# Fitting a nanobody to an adenylate-forming enzyme

A glutamine on a helix near the target's C-terminus offers a binder both an amide for hydrogen bonding and a side chain to pack against. The target is a class I adenylate-forming enzyme family protein from Pseudomonadota, possibly a single domain of it, and the binder is a nanobody.

Target sequence: MDANGLLHLRDRTSDMIISGGYNVYPREVEDALITHPAVLEVAVVGLPDDKWVEAVTAVVVLRAGQAATDVELIAHVAAGIASYKKPHRIVFAEAIPKTAVGKLDRKRLKAQLLV

Starting nanobody: QVQLQESGGGLVQAGGSLRLSCAASGRNFSLYSMGWYRQAPGKERELVATISRGGSTNYADSVRGRFTIARDNAKNTVYLQMNSLNPEDTAVYYCNAIIYFPEDGFALSYWGQGTQVTVSS

All structures and binding changes here are computed predictions, not laboratory observations. Numbering runs sequentially along each chain and follows no antibody scheme.

The starting design, our first running best, meets the target mostly through CDR3, its third complementarity-determining region. This loop lies along the target strand bearing Arg89, Val91 and Phe92 and reaches the glutamine, Gln112.

## The aromatic side chains of CDR3

When it comes to editing tyrosine 110 to tryptophan, predicted binding gets worse. The binder's Tyr110 rests against target Arg89 and Val91. The larger indole may not fit there, but the variant has no reliable pose to inspect.

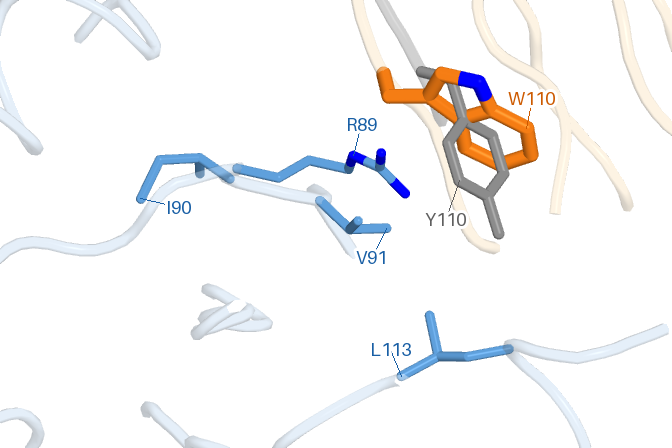
Tyrosine 110 to tryptophan, with the old side chain gray, the new one orange, and target Arg89, Ile90, Val91 and Leu113 blue. In every panel, a dashed line is a polar contact in that particular model; the description keeps to bonds found in a majority of the models.

Following the edit of phenylalanine 101 to tyrosine, the nanobody is expected to bind less tightly. The original ring lies against target Gln112 and Val115. An added hydroxyl could be costly to bury, though where it would sit is uncertain.

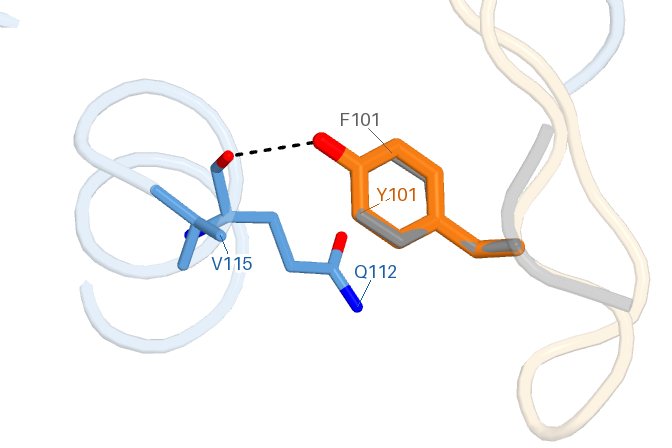
Phenylalanine 101 to tyrosine, beside target Gln112 and Val115.

Phenylalanine 106 to tyrosine on the binder sends predicted binding down against the running best. Phe106 covers a largely nonpolar patch of target Ala95, Pro97, Leu109 and Gln112. The variant cannot be placed with confidence, so a poorly accommodated hydroxyl is again only an inference.

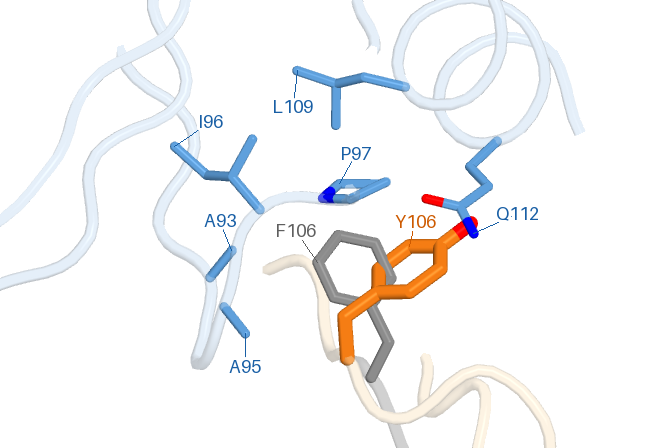
Phenylalanine 106 to tyrosine, laid onto the earlier pose near target Ala95, Pro97, Leu109 and Gln112.

## Polar contacts near the target's C-terminus

As for aspartate 104 to phenylalanine, modelled binding gets worse. In CDR3, Asp104 forms a salt bridge with target Arg108 and a hydrogen bond with Gln112. A bulky phenyl ring can supply neither, and no dependable pose emerges.

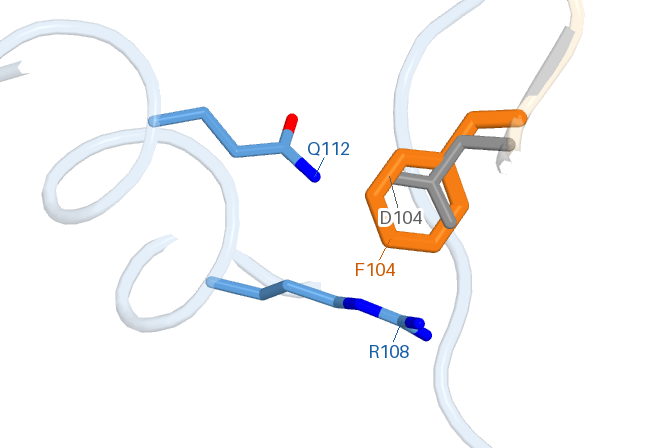
Aspartate 104 to phenylalanine, beside target Arg108 and Gln112.

After asparagine 28 is changed to glutamate in CDR1, the design is predicted to bind less tightly. Asn28 hydrogen-bonds to the backbone of target Val115. Glutamate is longer, negatively charged and unable to donate a hydrogen bond, but its uncertain placement leaves the cause open.

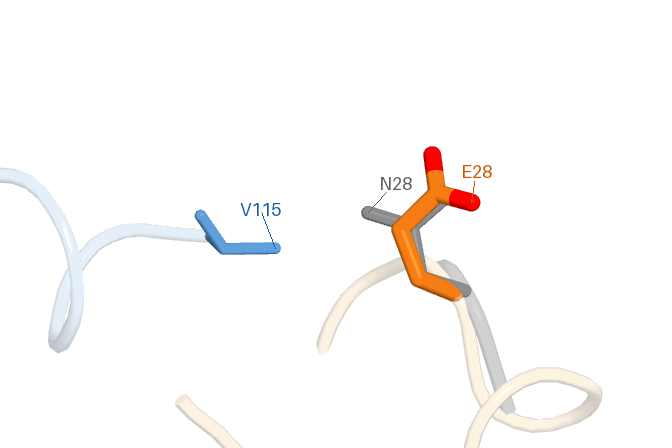
Asparagine 28 to glutamate, beside target Val115.

## CDR3 along the strand and helix

Serine 109 to valine leaves predicted binding about level with the running best. Either residue leans on target Phe92 and pairs with it backbone to backbone. That hydrogen bond needs no particular side chain, which may explain the tolerance.

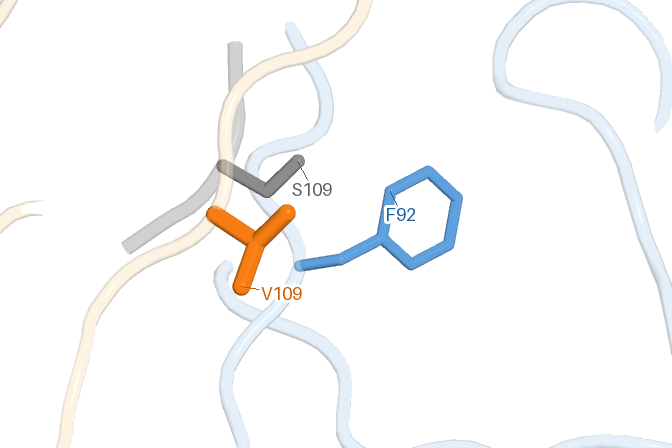
Serine 109 to valine, beside target Phe92.

With phenylalanine 101 to tryptophan, computed binding stays about where it was. The indole keeps the contacts with target Gln112 and Val115. Size alone therefore seems an unlikely explanation for tyrosine's result here.

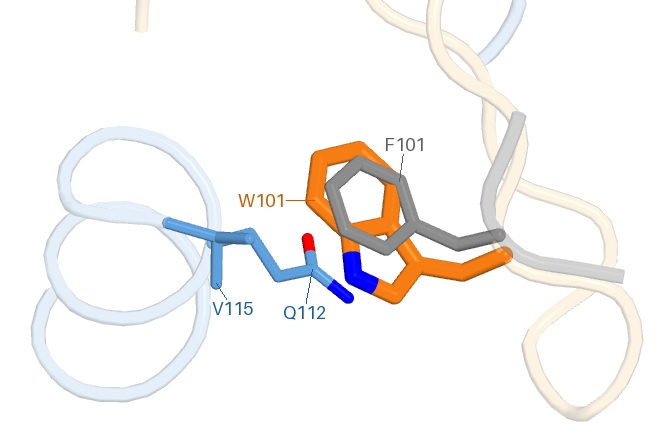
Phenylalanine 101 to tryptophan, beside target Gln112 and Val115.

Following aspartate 104 to serine, the nanobody is expected to bind about as tightly as the running best. Serine gives up the salt bridge to target Arg108 and only grazes Gln112. Aspartate's polar contacts thus look dispensable, and phenylalanine's trouble more plausibly lies in its nonpolar bulk.

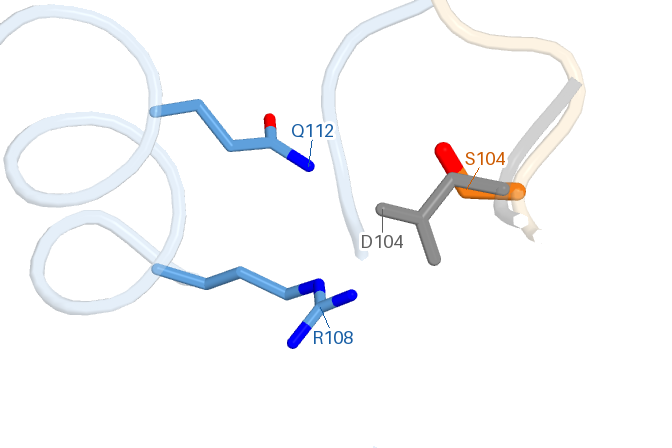
Aspartate 104 to serine, beside target Arg108 and Gln112.

Phenylalanine 106 to tryptophan leaves modelled binding roughly flat. The indole still covers target Ala95, Pro97 and Gln112, losing Leu109 but adding a hydrogen bond to Gln112, while binder Leu108 picks up target Ala93. Gains and losses may cancel. No edit so far is carried forward.

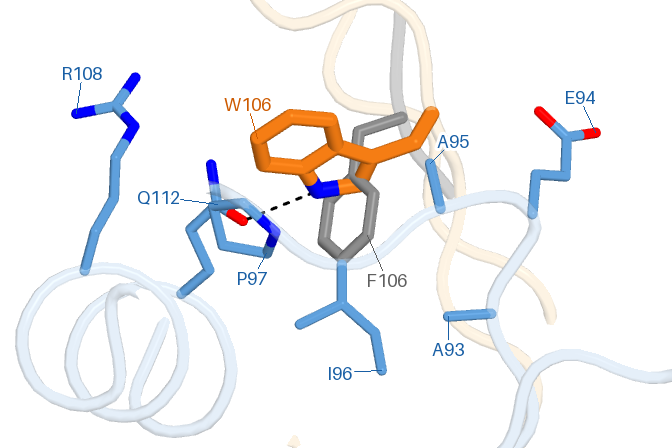
Phenylalanine 106 to tryptophan, near target Ala93, Ala95, Pro97 and Gln112.

When a design combines phenylalanine 101 to glycine, serine 109 to asparagine and tyrosine 110 to asparagine, predicted binding gets worse. It removes the rings that meet target Gln112, Val115, Arg89 and Val91, and yields no trustworthy pose. Lost packing is a plausible cause, but no single edit can be blamed.

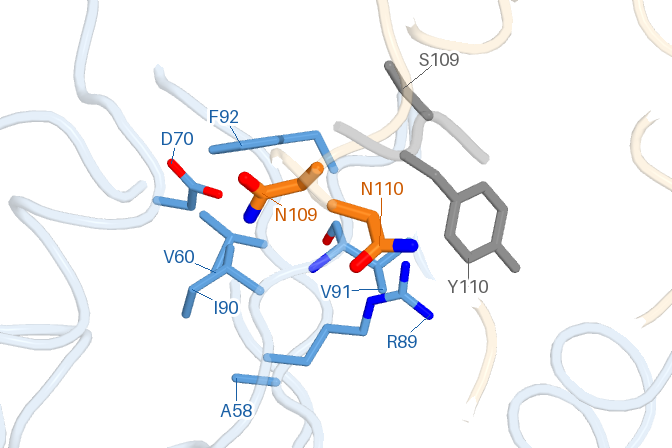
Tyrosine 110 to asparagine and serine 109 to asparagine, laid onto the earlier pose near target Arg89, Val91 and Phe92.

Following glutamate 103 to aspartate, aspartate 104 to threonine and phenylalanine 106 to isoleucine, the nanobody is predicted to bind more tightly. Position 103 has no lasting target contact before or after. Thr104 keeps the hydrogen bond to target Gln112 without the salt bridge, and Ile106 keeps Ala95 and Pro97 while releasing Leu109 and Gln112.

Nearby, binder Ala107 now touches target Glu94 and pairs with its backbone, and binder Leu108 reaches target Ala93. Smaller side chains may let the loop settle closer, although the credit cannot be divided. All three edits enter the running best.

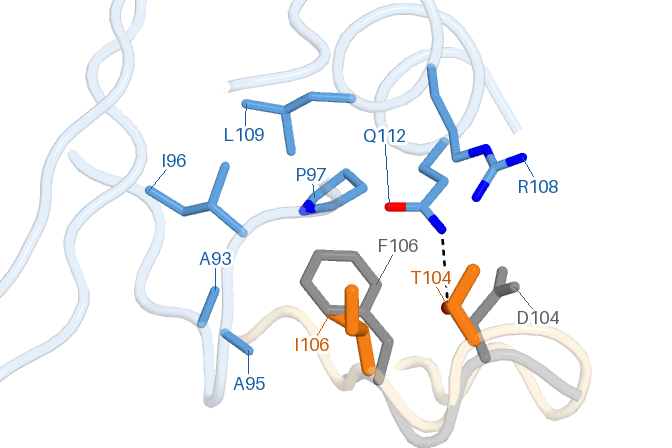
Phenylalanine 106 to isoleucine and aspartate 104 to threonine, near target Ala95, Pro97, Arg108 and Gln112.

## The base of CDR3

Tyrosine 110 to tryptophan, made on this new running best, sends predicted binding far down. Tyr110 here contacts target Leu113 as well as Arg89 and Val91. The variant again lacks a reliable pose, consistent with limited room for a larger ring.

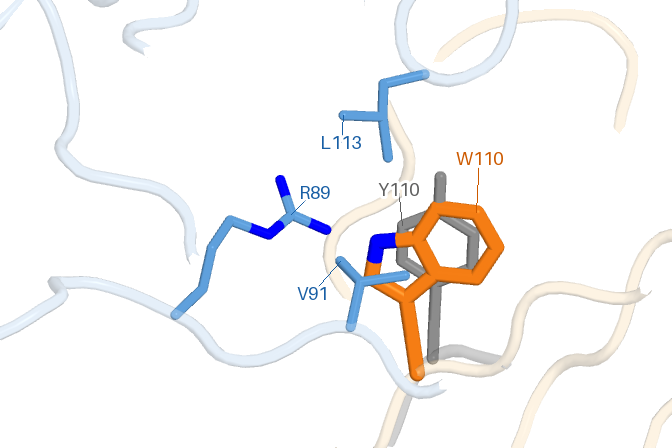
Tyrosine 110 to tryptophan, beside target Arg89, Val91 and Leu113.

When it comes to tyrosine 110 to proline, modelled binding gets worse. Proline removes the aromatic ring from the same target surface and constrains the backbone beside binder Ser109, which pairs with target Phe92. Either effect could matter, but the bound arrangement is too uncertain to tell.

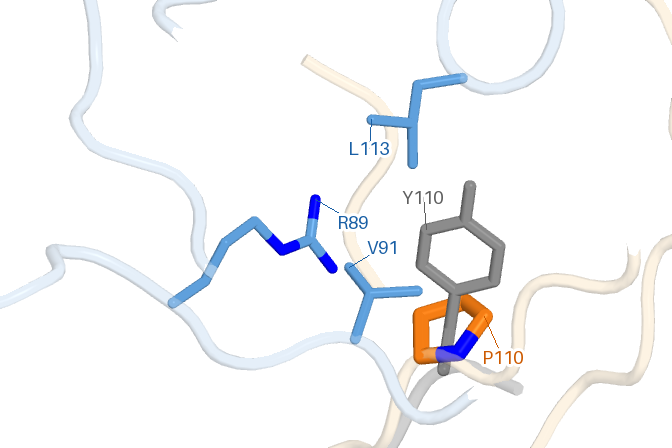
Tyrosine 110 to proline, laid onto the earlier pose beside target Arg89, Val91 and Leu113.

Following isoleucine 98 to lysine, the design is expected to bind more tightly. Neither side chain steadily touches the target. Elsewhere, binder Thr104 gains contact with target Arg108, and binder Tyr110 loses target Leu113. These shifts do not clearly explain the improvement, which may be indirect. Lys98 joins the running best.

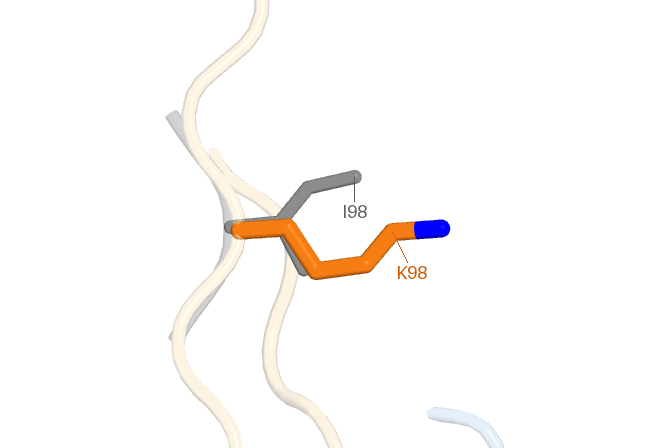
Isoleucine 98 to lysine, with no target residue close enough to draw.

## CDR1 and CDR2

Tyrosine 32 to valine in CDR1 brings computed binding down against the running best. Tyrosine only brushes target Val115, and valine makes no lasting contact. Meanwhile, binder Gln1 trades its hydrogen bonds with target Arg89, Leu113 and Val115 for packing on Leu47 and Leu114 and a bond to the Pro48 backbone. This rearrangement may account for the loss.

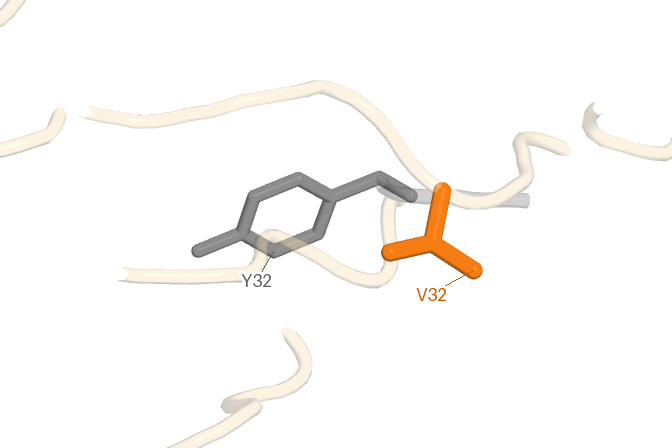
Tyrosine 32 to valine, with the old binder laid onto the new pose and no target residue close enough to draw.

With arginine 53 to lysine in CDR2, predicted binding stays about where it was. The positive charge is preserved, and neither residue holds a contact with the target. The edit is not kept.

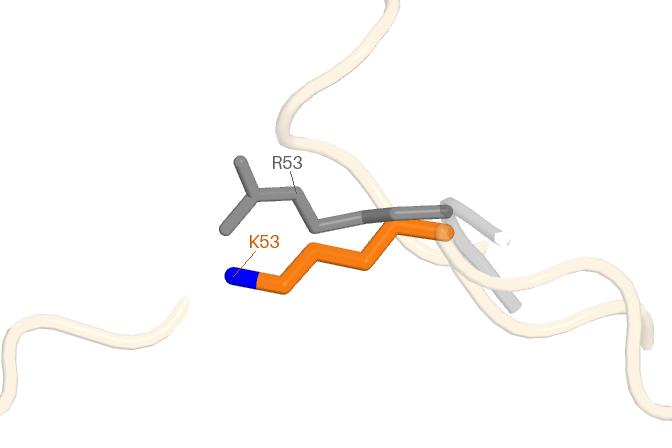
Arginine 53 to lysine, with no target residue within drawing range.

## Between the strands and the helix

Following leucine 108 to tyrosine in CDR3, the nanobody is predicted to bind far more tightly. In the running best, Leu108 touches target Ala93, Gln112 and Leu113. Tyrosine keeps these, extends to Val59, Val91 and Leu109, and hydrogen-bonds to Gln112. Its ring appears to fill the nonpolar space between strands and helix more completely.

Binder Asp103 also gains a hydrogen bond to target Gln112, and binder Ile106 reaches target Ile96, while binder Ala107 loosens from target Glu94. This design becomes the running best.

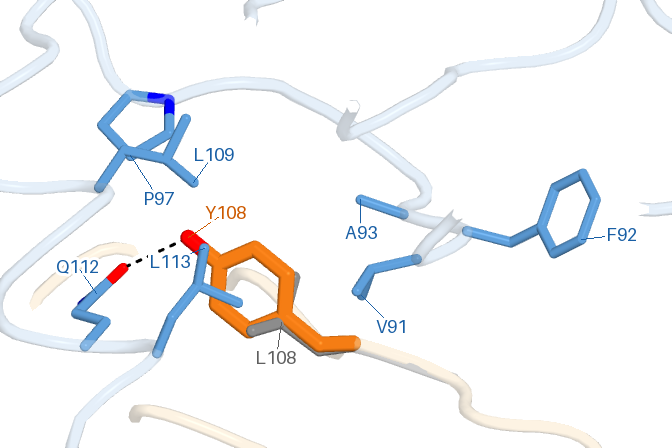
Leucine 108 to tyrosine, among target Val91, Ala93, Leu109, Gln112 and Leu113.

Methionine 34 to leucine, arginine 53 to lysine and alanine 107 to threonine together leave modelled binding about flat. Positions 34 in CDR1 and 53 in CDR2 have no steady target contact either way, and Thr107, like alanine, only skims target Phe92, Ala93 and Glu94. Binder Gln3 gains contact with target Arg89 without evident benefit, and the edits are dropped.

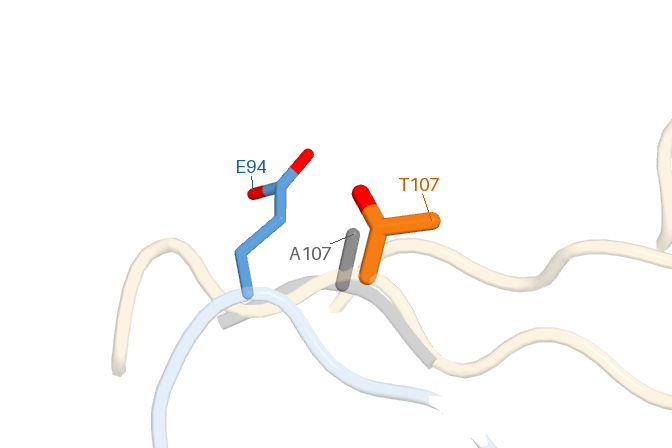
Alanine 107 to threonine, beside target Glu94.

## The interface as a whole

The best design overall carries isoleucine 98 to lysine, glutamate 103 to aspartate, aspartate 104 to threonine, phenylalanine 106 to isoleucine and leucine 108 to tyrosine. It is predicted to bind far better than the start, with moderate confidence in the modelled interface.

Final nanobody: QVQLQESGGGLVQAGGSLRLSCAASGRNFSLYSMGWYRQAPGKERELVATISRGGSTNYADSVRGRFTIARDNAKNTVYLQMNSLNPEDTAVYYCNAKIYFPDTGIAYSYWGQGTQVTVSS

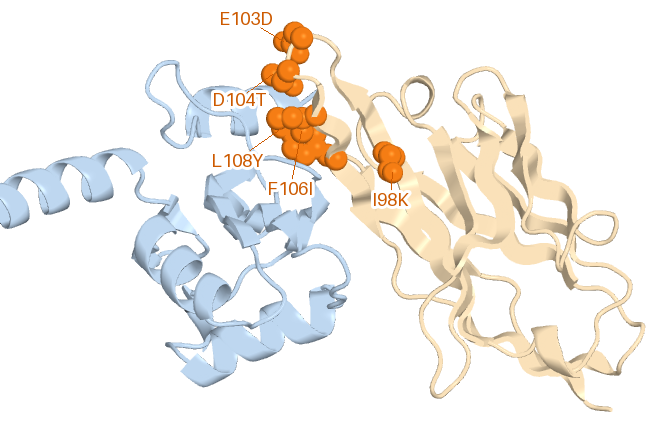
The final complex, with the target pale blue, the binder pale orange and the side chains that differ from the start as orange spheres.

The predictions favor a CDR3 that follows the target's strand and fills the space beside its helix. Binder Tyr108 is central, combining broad nonpolar packing with a hydrogen bond to target Gln112. Serine or valine at 109 preserves the backbone pairing with target Phe92, against which framework Trp111 also rests, while binder Gln1 holds the backbone of the target's tail.

On the binder, they also favor tyrosine at 110, phenylalanine or tryptophan at 101, and a small polar residue at 104. Asp103, Thr104 and Ile106 are favored as a set, and Lys98 for reasons the contacts leave unclear. They argue against tryptophan or proline at 110, tyrosine at 101 or 106, phenylalanine at 104, glutamate at 28 and valine at 32.